A binder at this site on a GIY-YIG nuclease family protein from Bradyrhizobium faced a mixed surface. The target's basic Lys32, Arg38, Arg42 and Arg81 shared it with acidic Glu82 and nonpolar Pro18, Phe35 and Val64, so charges and hydrocarbon had to be accommodated together.

Target sequence: MPPYHQRDLQRQSEVPGPLVYLISTDNPEFVKIGFTTRLEGRLKSLQTASHVEPTVHLTIPGTVSLERELHRRFEAARYNREWFRLTEEIKTFIAAEGRG

Starting binder: QRLSPDDELMYEFYRMFDPLIDEAEDAIARAPTNEELVEVLRRLVERALAKAPPEERERYSEAFILFARSLLQ

Predicted structure:
Amino acid sequence: MPPYHQRDLQRQSEVPGPLVYLISTDNPEFVKIGFTTRLEGRLKSLQTASHVEPTVHLTIPGTVSLERELHRRFEAARYNREWFRLTEEIKTFIAAEGRG
Amino acid sequence: QRLSPDDELMYEFYRMFDPLIDEAEDAIARAPTNEELVEVLRRLVERALAKAPPEERERYSEAFILFARSLLQ
Repeated sequence: MPPYHQRDLQRQSEVPGPLVYLISTDNPEFVKIGFTTRLEGRLKSLQTASHVEPTVHLTIPGTVSLERELHRRFEAARYNREWFRLTEEIKTFIAAEGRG
Repeated sequence: QRLSPDDELMYEFYRMFDPLIDEAEDAIARAPTNEELVEVLRRLVERALAKAPPEERERYSEAFILFARSLLQ
């Protein structure tokens, strides 16, 4: 639900704190592992680029170092730039972090 | 807990330039070659440095290099 859920995310994103995210868009076989200080703005740009509402698999409070660590950890799954194939290894990571 | 110098730099970079990065997201995703990606990044750098205080230009240029390296893999 784009507008109302964006409003809820805005309230949470107003708290200082950068996030690492794992998000899929139009092709569910791939996940973007990225970093933002403004999740709301990043979701809007991803929706505009892909013409679909993004699927947020996971967000993690963290820094660019965490993003780099995940890129290195999942390097074998890298498809292009910040996009990775959504492998069982990544799904397991998402499930483990989401139980949290 | 103290952030590393690189994490502090990249946090400030994203705080300042996330709106520009958001605008460029589609162009970054659609660039079919590293050459076209570099052109997208060059334009992003020009816009970002125009907003940066002159005394911070070297510092933010360093942050852009780190940002670009993550994309050109």

The starting design, a three-helix minibinder of 73 residues, met the target mainly through its first helix. All structures and outcomes here were computed predictions, not experimental measurements. Each design was made by editing the best binder so far, called the parent.

## Design 1: Asp26

Asp26 to Asn neutralized a helix 1 residue lying against the target's Ala49. The design ranked level with the parent and was not kept. Asn26 only grazed the target's Ser45 and Ala49, and several other contacts shifted. The charge here appeared dispensable.

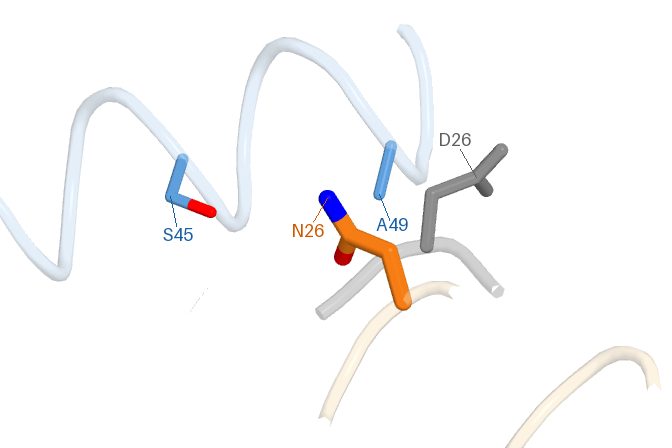
Asp26 to Asn near the target's Ser45 and Ala49, with the old side chain gray, the new one orange and target residues blue. Each close-up shows one of several predicted models, with close polar atoms joined by dashes; the text follows the consensus of the predictions, so the two can differ.

## Design 2: Glu25

Glu25 to Ile replaced a helix 1 acid that formed a salt bridge with the target's Lys32 and packed against its Leu46. This was computed to be strongly unfavorable and was dropped. No reliable binding pose emerged, plausibly because hydrocarbon could not compensate the lysine's charge.

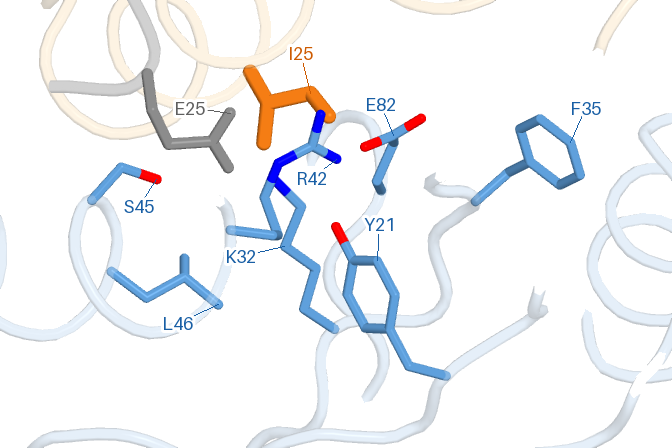
Glu25 to Ile, overlaid on the parent's pose, near target residues including Lys32, Arg42 and Leu46.

## Design 3: Met10 and Glu25

Met10 to Ile changed a helix 1 contact with the target's Val64, while Glu25 to Trp replaced the partner of its Lys32. The pair ranked far lower and was discarded. Placement was again uncertain. Losing the acid could explain this, although Ile10 may have contributed.

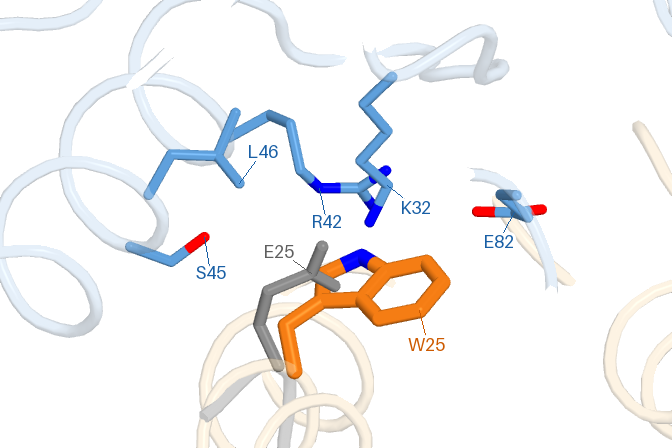
Glu25 to Trp, overlaid on the parent's pose, near target residues including Lys32, Arg42 and Glu82.

## Design 4: Pro19 and Arg30

Pro19 to His and Arg30 to Phe both fell in helix 1. The proline had brushed the target's Arg38, and the arginine had no stable contact. Far inferior by the score, the design was abandoned. Without a dependable pose, contacts could not explain the loss or assign it to either edit.

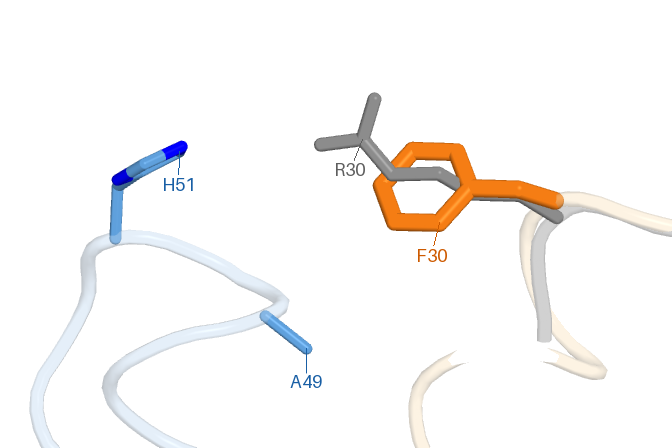
Arg30 to Phe, overlaid on the parent's pose, near the target's Ala49 and His51.

## Design 5: Tyr11 and Pro19

Tyr11 to Thr removed a helix 1 ring resting on the target's Pro18 and Thr37, and Pro19 to Asp put an acid beside its Arg38. The design ranked higher and became the parent.

Thr11 made only light contact, while Asp19 formed a salt bridge with the target's Arg38. The binder's Asp18 switched to that arginine from the target's Arg42 and Thr37, and the binder's Tyr14 traded the target's Val64 for Thr37. Better charge pairing and removal of a helix-disrupting proline were plausible causes, but neither edit was tested alone.

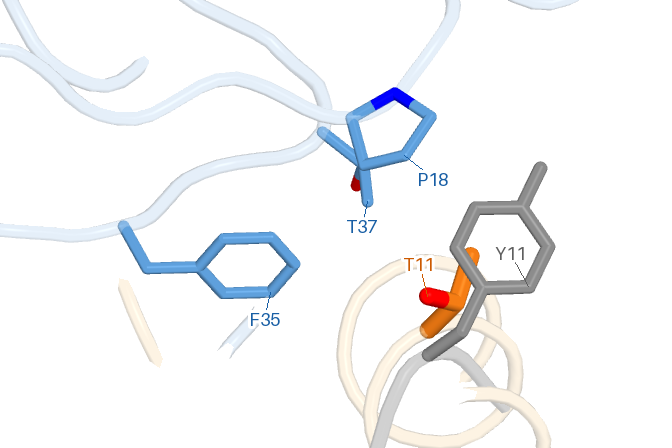
Tyr11 to Thr beside the target's Pro18, Phe35 and Thr37.

## Design 6: Asn34

Asn34 to Asp charged a helix 2 residue that hydrogen-bonded to the target's Arg81. The ranking hardly moved, so Asn34 stayed. The bond became a salt bridge, whose benefit may have been offset by the cost of stripping water from a charge.

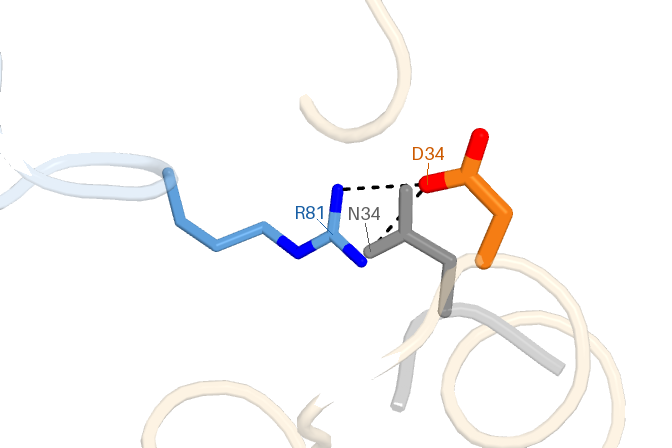
Asn34 to Asp beside the target's Arg81.

## Design 7: Leu71

Leu71 to Lys altered a helix 3 residue packed against the target's Glu82. The edit was computed to be favorable and was carried forward. Lys71 preserved the packing and added a salt bridge, probably suiting the acid better than plain hydrocarbon had.

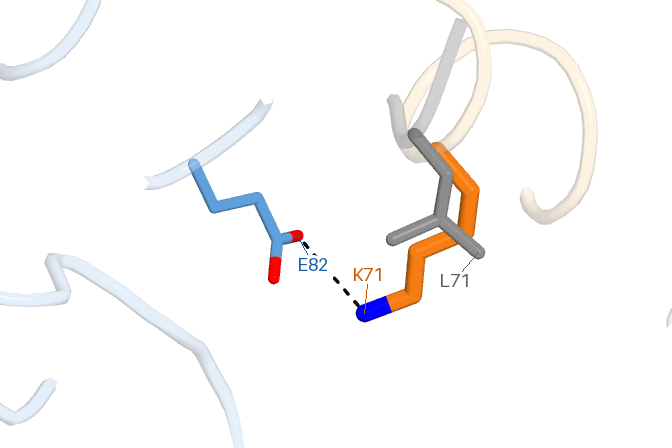
Leu71 to Lys beside the target's Glu82.

## Design 8: Thr33

Thr33 to Glu changed a loop residue whose backbone hydrogen-bonded to the target's Arg81. The design was comparable by the score and was set aside. Glu33 scarcely reached the arginine, so the added charge apparently found little use.

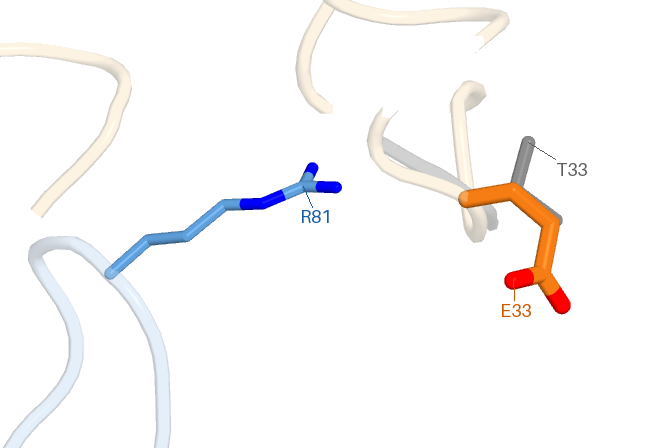
Thr33 to Glu near the target's Arg81.

## Design 9: Arg2 and Leu3

Arg2 to Pro and Leu3 to Met edited the N-terminal loop, where the arginine had no lasting contact and the leucine skimmed the target's Thr63. Superior by the score, this design became the parent.

Pro2 stayed clear of the target, while Met3 packed on its Thr63. The binder's Arg30 gained a hydrogen bond to the backbone of the target's Ala49, and the binder's Lys71 lost its packing. Methionine's reach may have helped, though the edits were not separated.

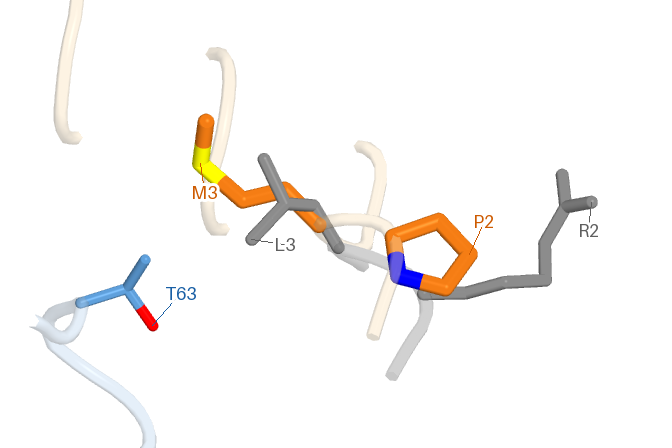
Leu3 to Met and Arg2 to Pro, with the target's Thr63.

## Design 10: Glu25

Glu25 to Asp shortened an acid that now bridged the target's Lys32 and Arg42, close to the like charge of its Glu82. The design ranked higher, and the edit was kept.

Asp25 retained both salt bridges and the acidic neighbor. The binder's Ala29 now packed on the target's Glu82, and the binder's Arg30 left the target's Ala49 for Trp83. The shorter acid may have let this end of helix 1 settle closer.

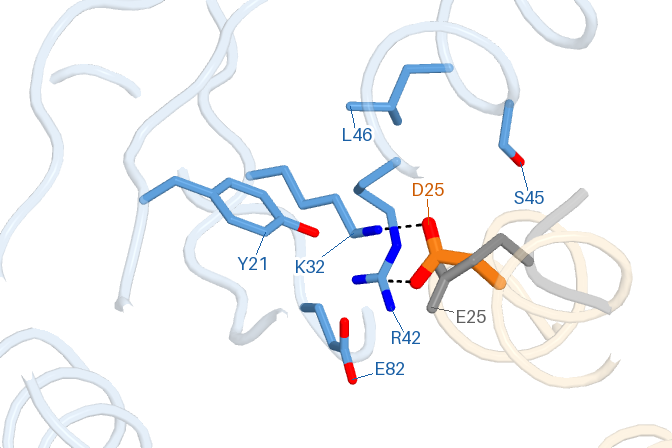
Glu25 to Asp among target residues including Lys32, Arg42 and Glu82.

## Design 11: Asp18 and Ser70

Asp18 to Ala removed a helix 1 salt bridge to the target's Arg38, and Ser70 to Met enlarged a helix 3 residue without steady contacts. The combination was computed to be unfavorable and was dropped.

Ala18 still packed on that arginine and bonded to it through the backbone, while Met70 reached the target's Val64 and Arg68. The lost charge pair may have outweighed the new packing, but either edit could have been responsible.

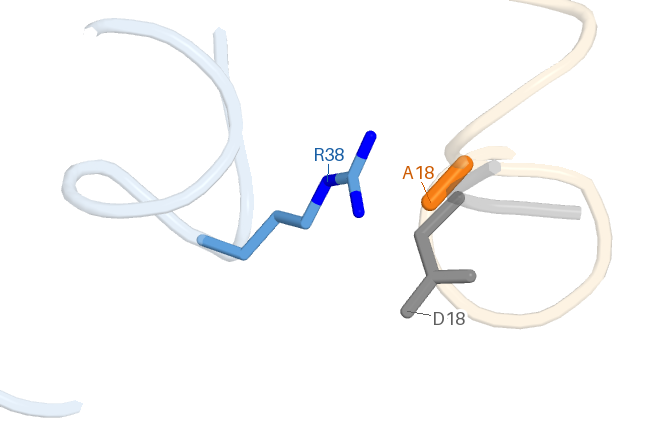
Asp18 to Ala beside the target's Arg38.

## Design 12: Arg15

Arg15 to Lys swapped a helix 1 base lying on the target's Thr37. The two designs ranked alike, and the parent stood. Lysine made the same contact, suggesting that arginine's guanidinium group was not needed.

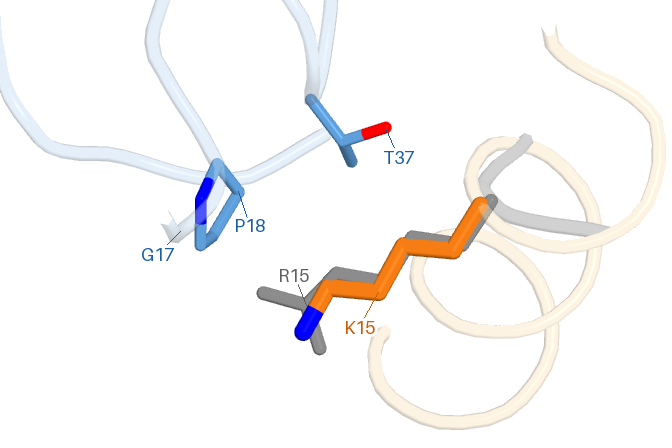
Arg15 to Lys near the target's Gly17, Pro18 and Thr37.

## Design 13: Arg15 and Asp26

Arg15 to Ala and Asp26 to Pro changed helix 1 contacts with the target's Thr37 and Ala49, respectively. The pair was computed to be neutral and was not adopted. Ala15 nearly lost contact, Pro26 kept its packing, and the binder's Tyr14 moved from the target's Thr37 to Val64. Both positions seemed tolerant, consistent with their earlier single edits.

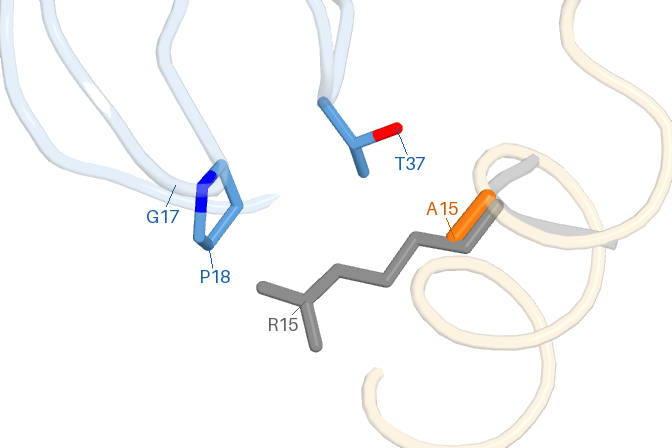
Arg15 to Ala near the target's Gly17, Pro18 and Thr37.

## Design 14: Glu8

Glu8 to Arg reversed a helix 1 charge with no persistent target contact. The design tied roughly with the parent, which was retained. Arg8 found no partner either, likely explaining the indifference.

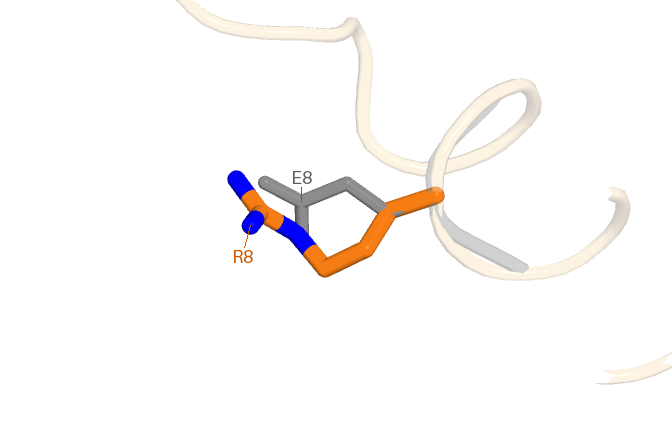
Glu8 to Arg, with no target residue close enough to draw.

## Design 15: Glu46 and Glu58

Glu46 to Gly in helix 2 and Glu58 to Arg in helix 3 replaced acids lying outside the interface. The design was about equal by the score, and neither edit was kept. Both new residues also stayed away from the target.

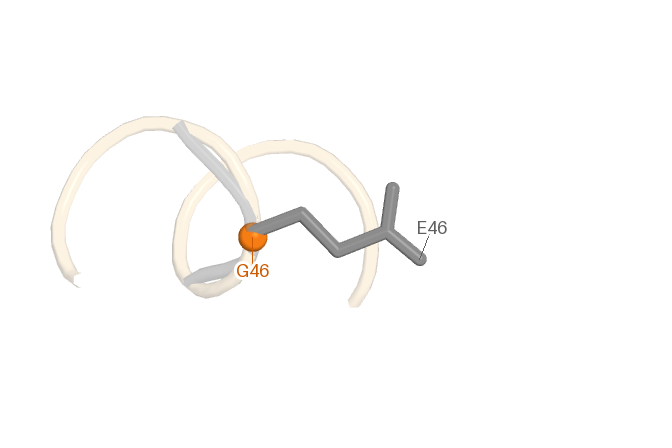
Glu46 to Gly, with no target residue in drawing range.

## Design 16: Glu35 and Val38

Glu35 to Ala and Val38 to Arg changed two helix 2 residues that did not engage the target. The ranking was essentially unchanged, leaving the parent in place. Neither replacement made a steady contact, so little effect was understandable.

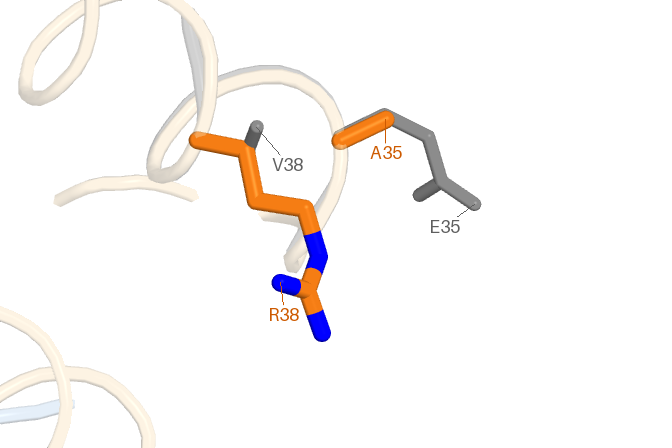
Glu35 to Ala and Val38 to Arg, with no target residue near enough to show.

## Design 17: Leu37

Leu37 to Ile moved the branch point of a helix 2 side chain packed on the target's Arg81. The design ranked far lower and was rejected.

Ile37 still touched that arginine, but helix 1 lost contacts: Asp22 with the target's Ser45, Ala29 with its Glu82, and Arg30 with its Trp83. Branching nearer the backbone may have disturbed the packing between the binder's helices.

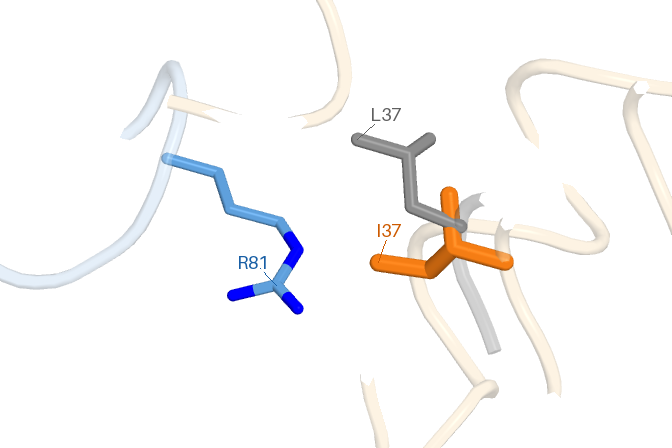
Leu37 to Ile beside the target's Arg81.

## What the predictions favored

Design 10 was the best overall, ranking far higher than the start with a confidently predicted interface. It carried Arg2 to Pro, Leu3 to Met, Tyr11 to Thr, Pro19 to Asp, Glu25 to Asp and Leu71 to Lys.

Final binder: QPMSPDDELMTEFYRMFDDLIDEADDAIARAPTNEELVEVLRRLVERALAKAPPEERERYSEAFILFARSKLQ

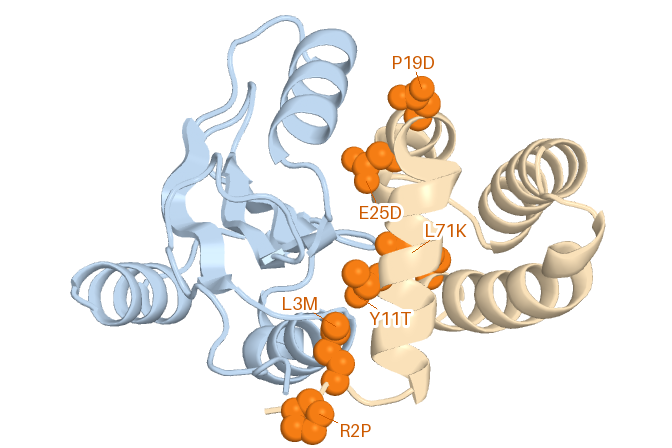
The final complex, with the target pale blue, the binder pale orange and side chains differing from the start as orange spheres.

The predictions favored an acidic face on helix 1. The binder's Asp18, Asp19 and Asp22 paired with the target's Arg38, with Asp22 also reaching its Arg42. Binder position 25 preferred a short acid facing the target's Lys32 and Arg42, and position 71 preferred lysine to leucine opposite its Glu82.

Around these charges, the binder's Met3, Met10 and Tyr14 packed on the target's Thr63, Val64 and Phe35, respectively, and the binder's Asp7 hydrogen-bonded to the target's Thr63 and Ser65, though none of these contacts was tested in isolation. The target's Arg81 was held by the binder's loop backbone, Asn34 and Leu37, and extra acids there brought no computed gain. Binder positions 15 and 26 tolerated change, as did several outside the interface. The predictions argued most clearly against a hydrophobic residue at 25 and isoleucine at 37, and more tentatively against removing the acid at 18.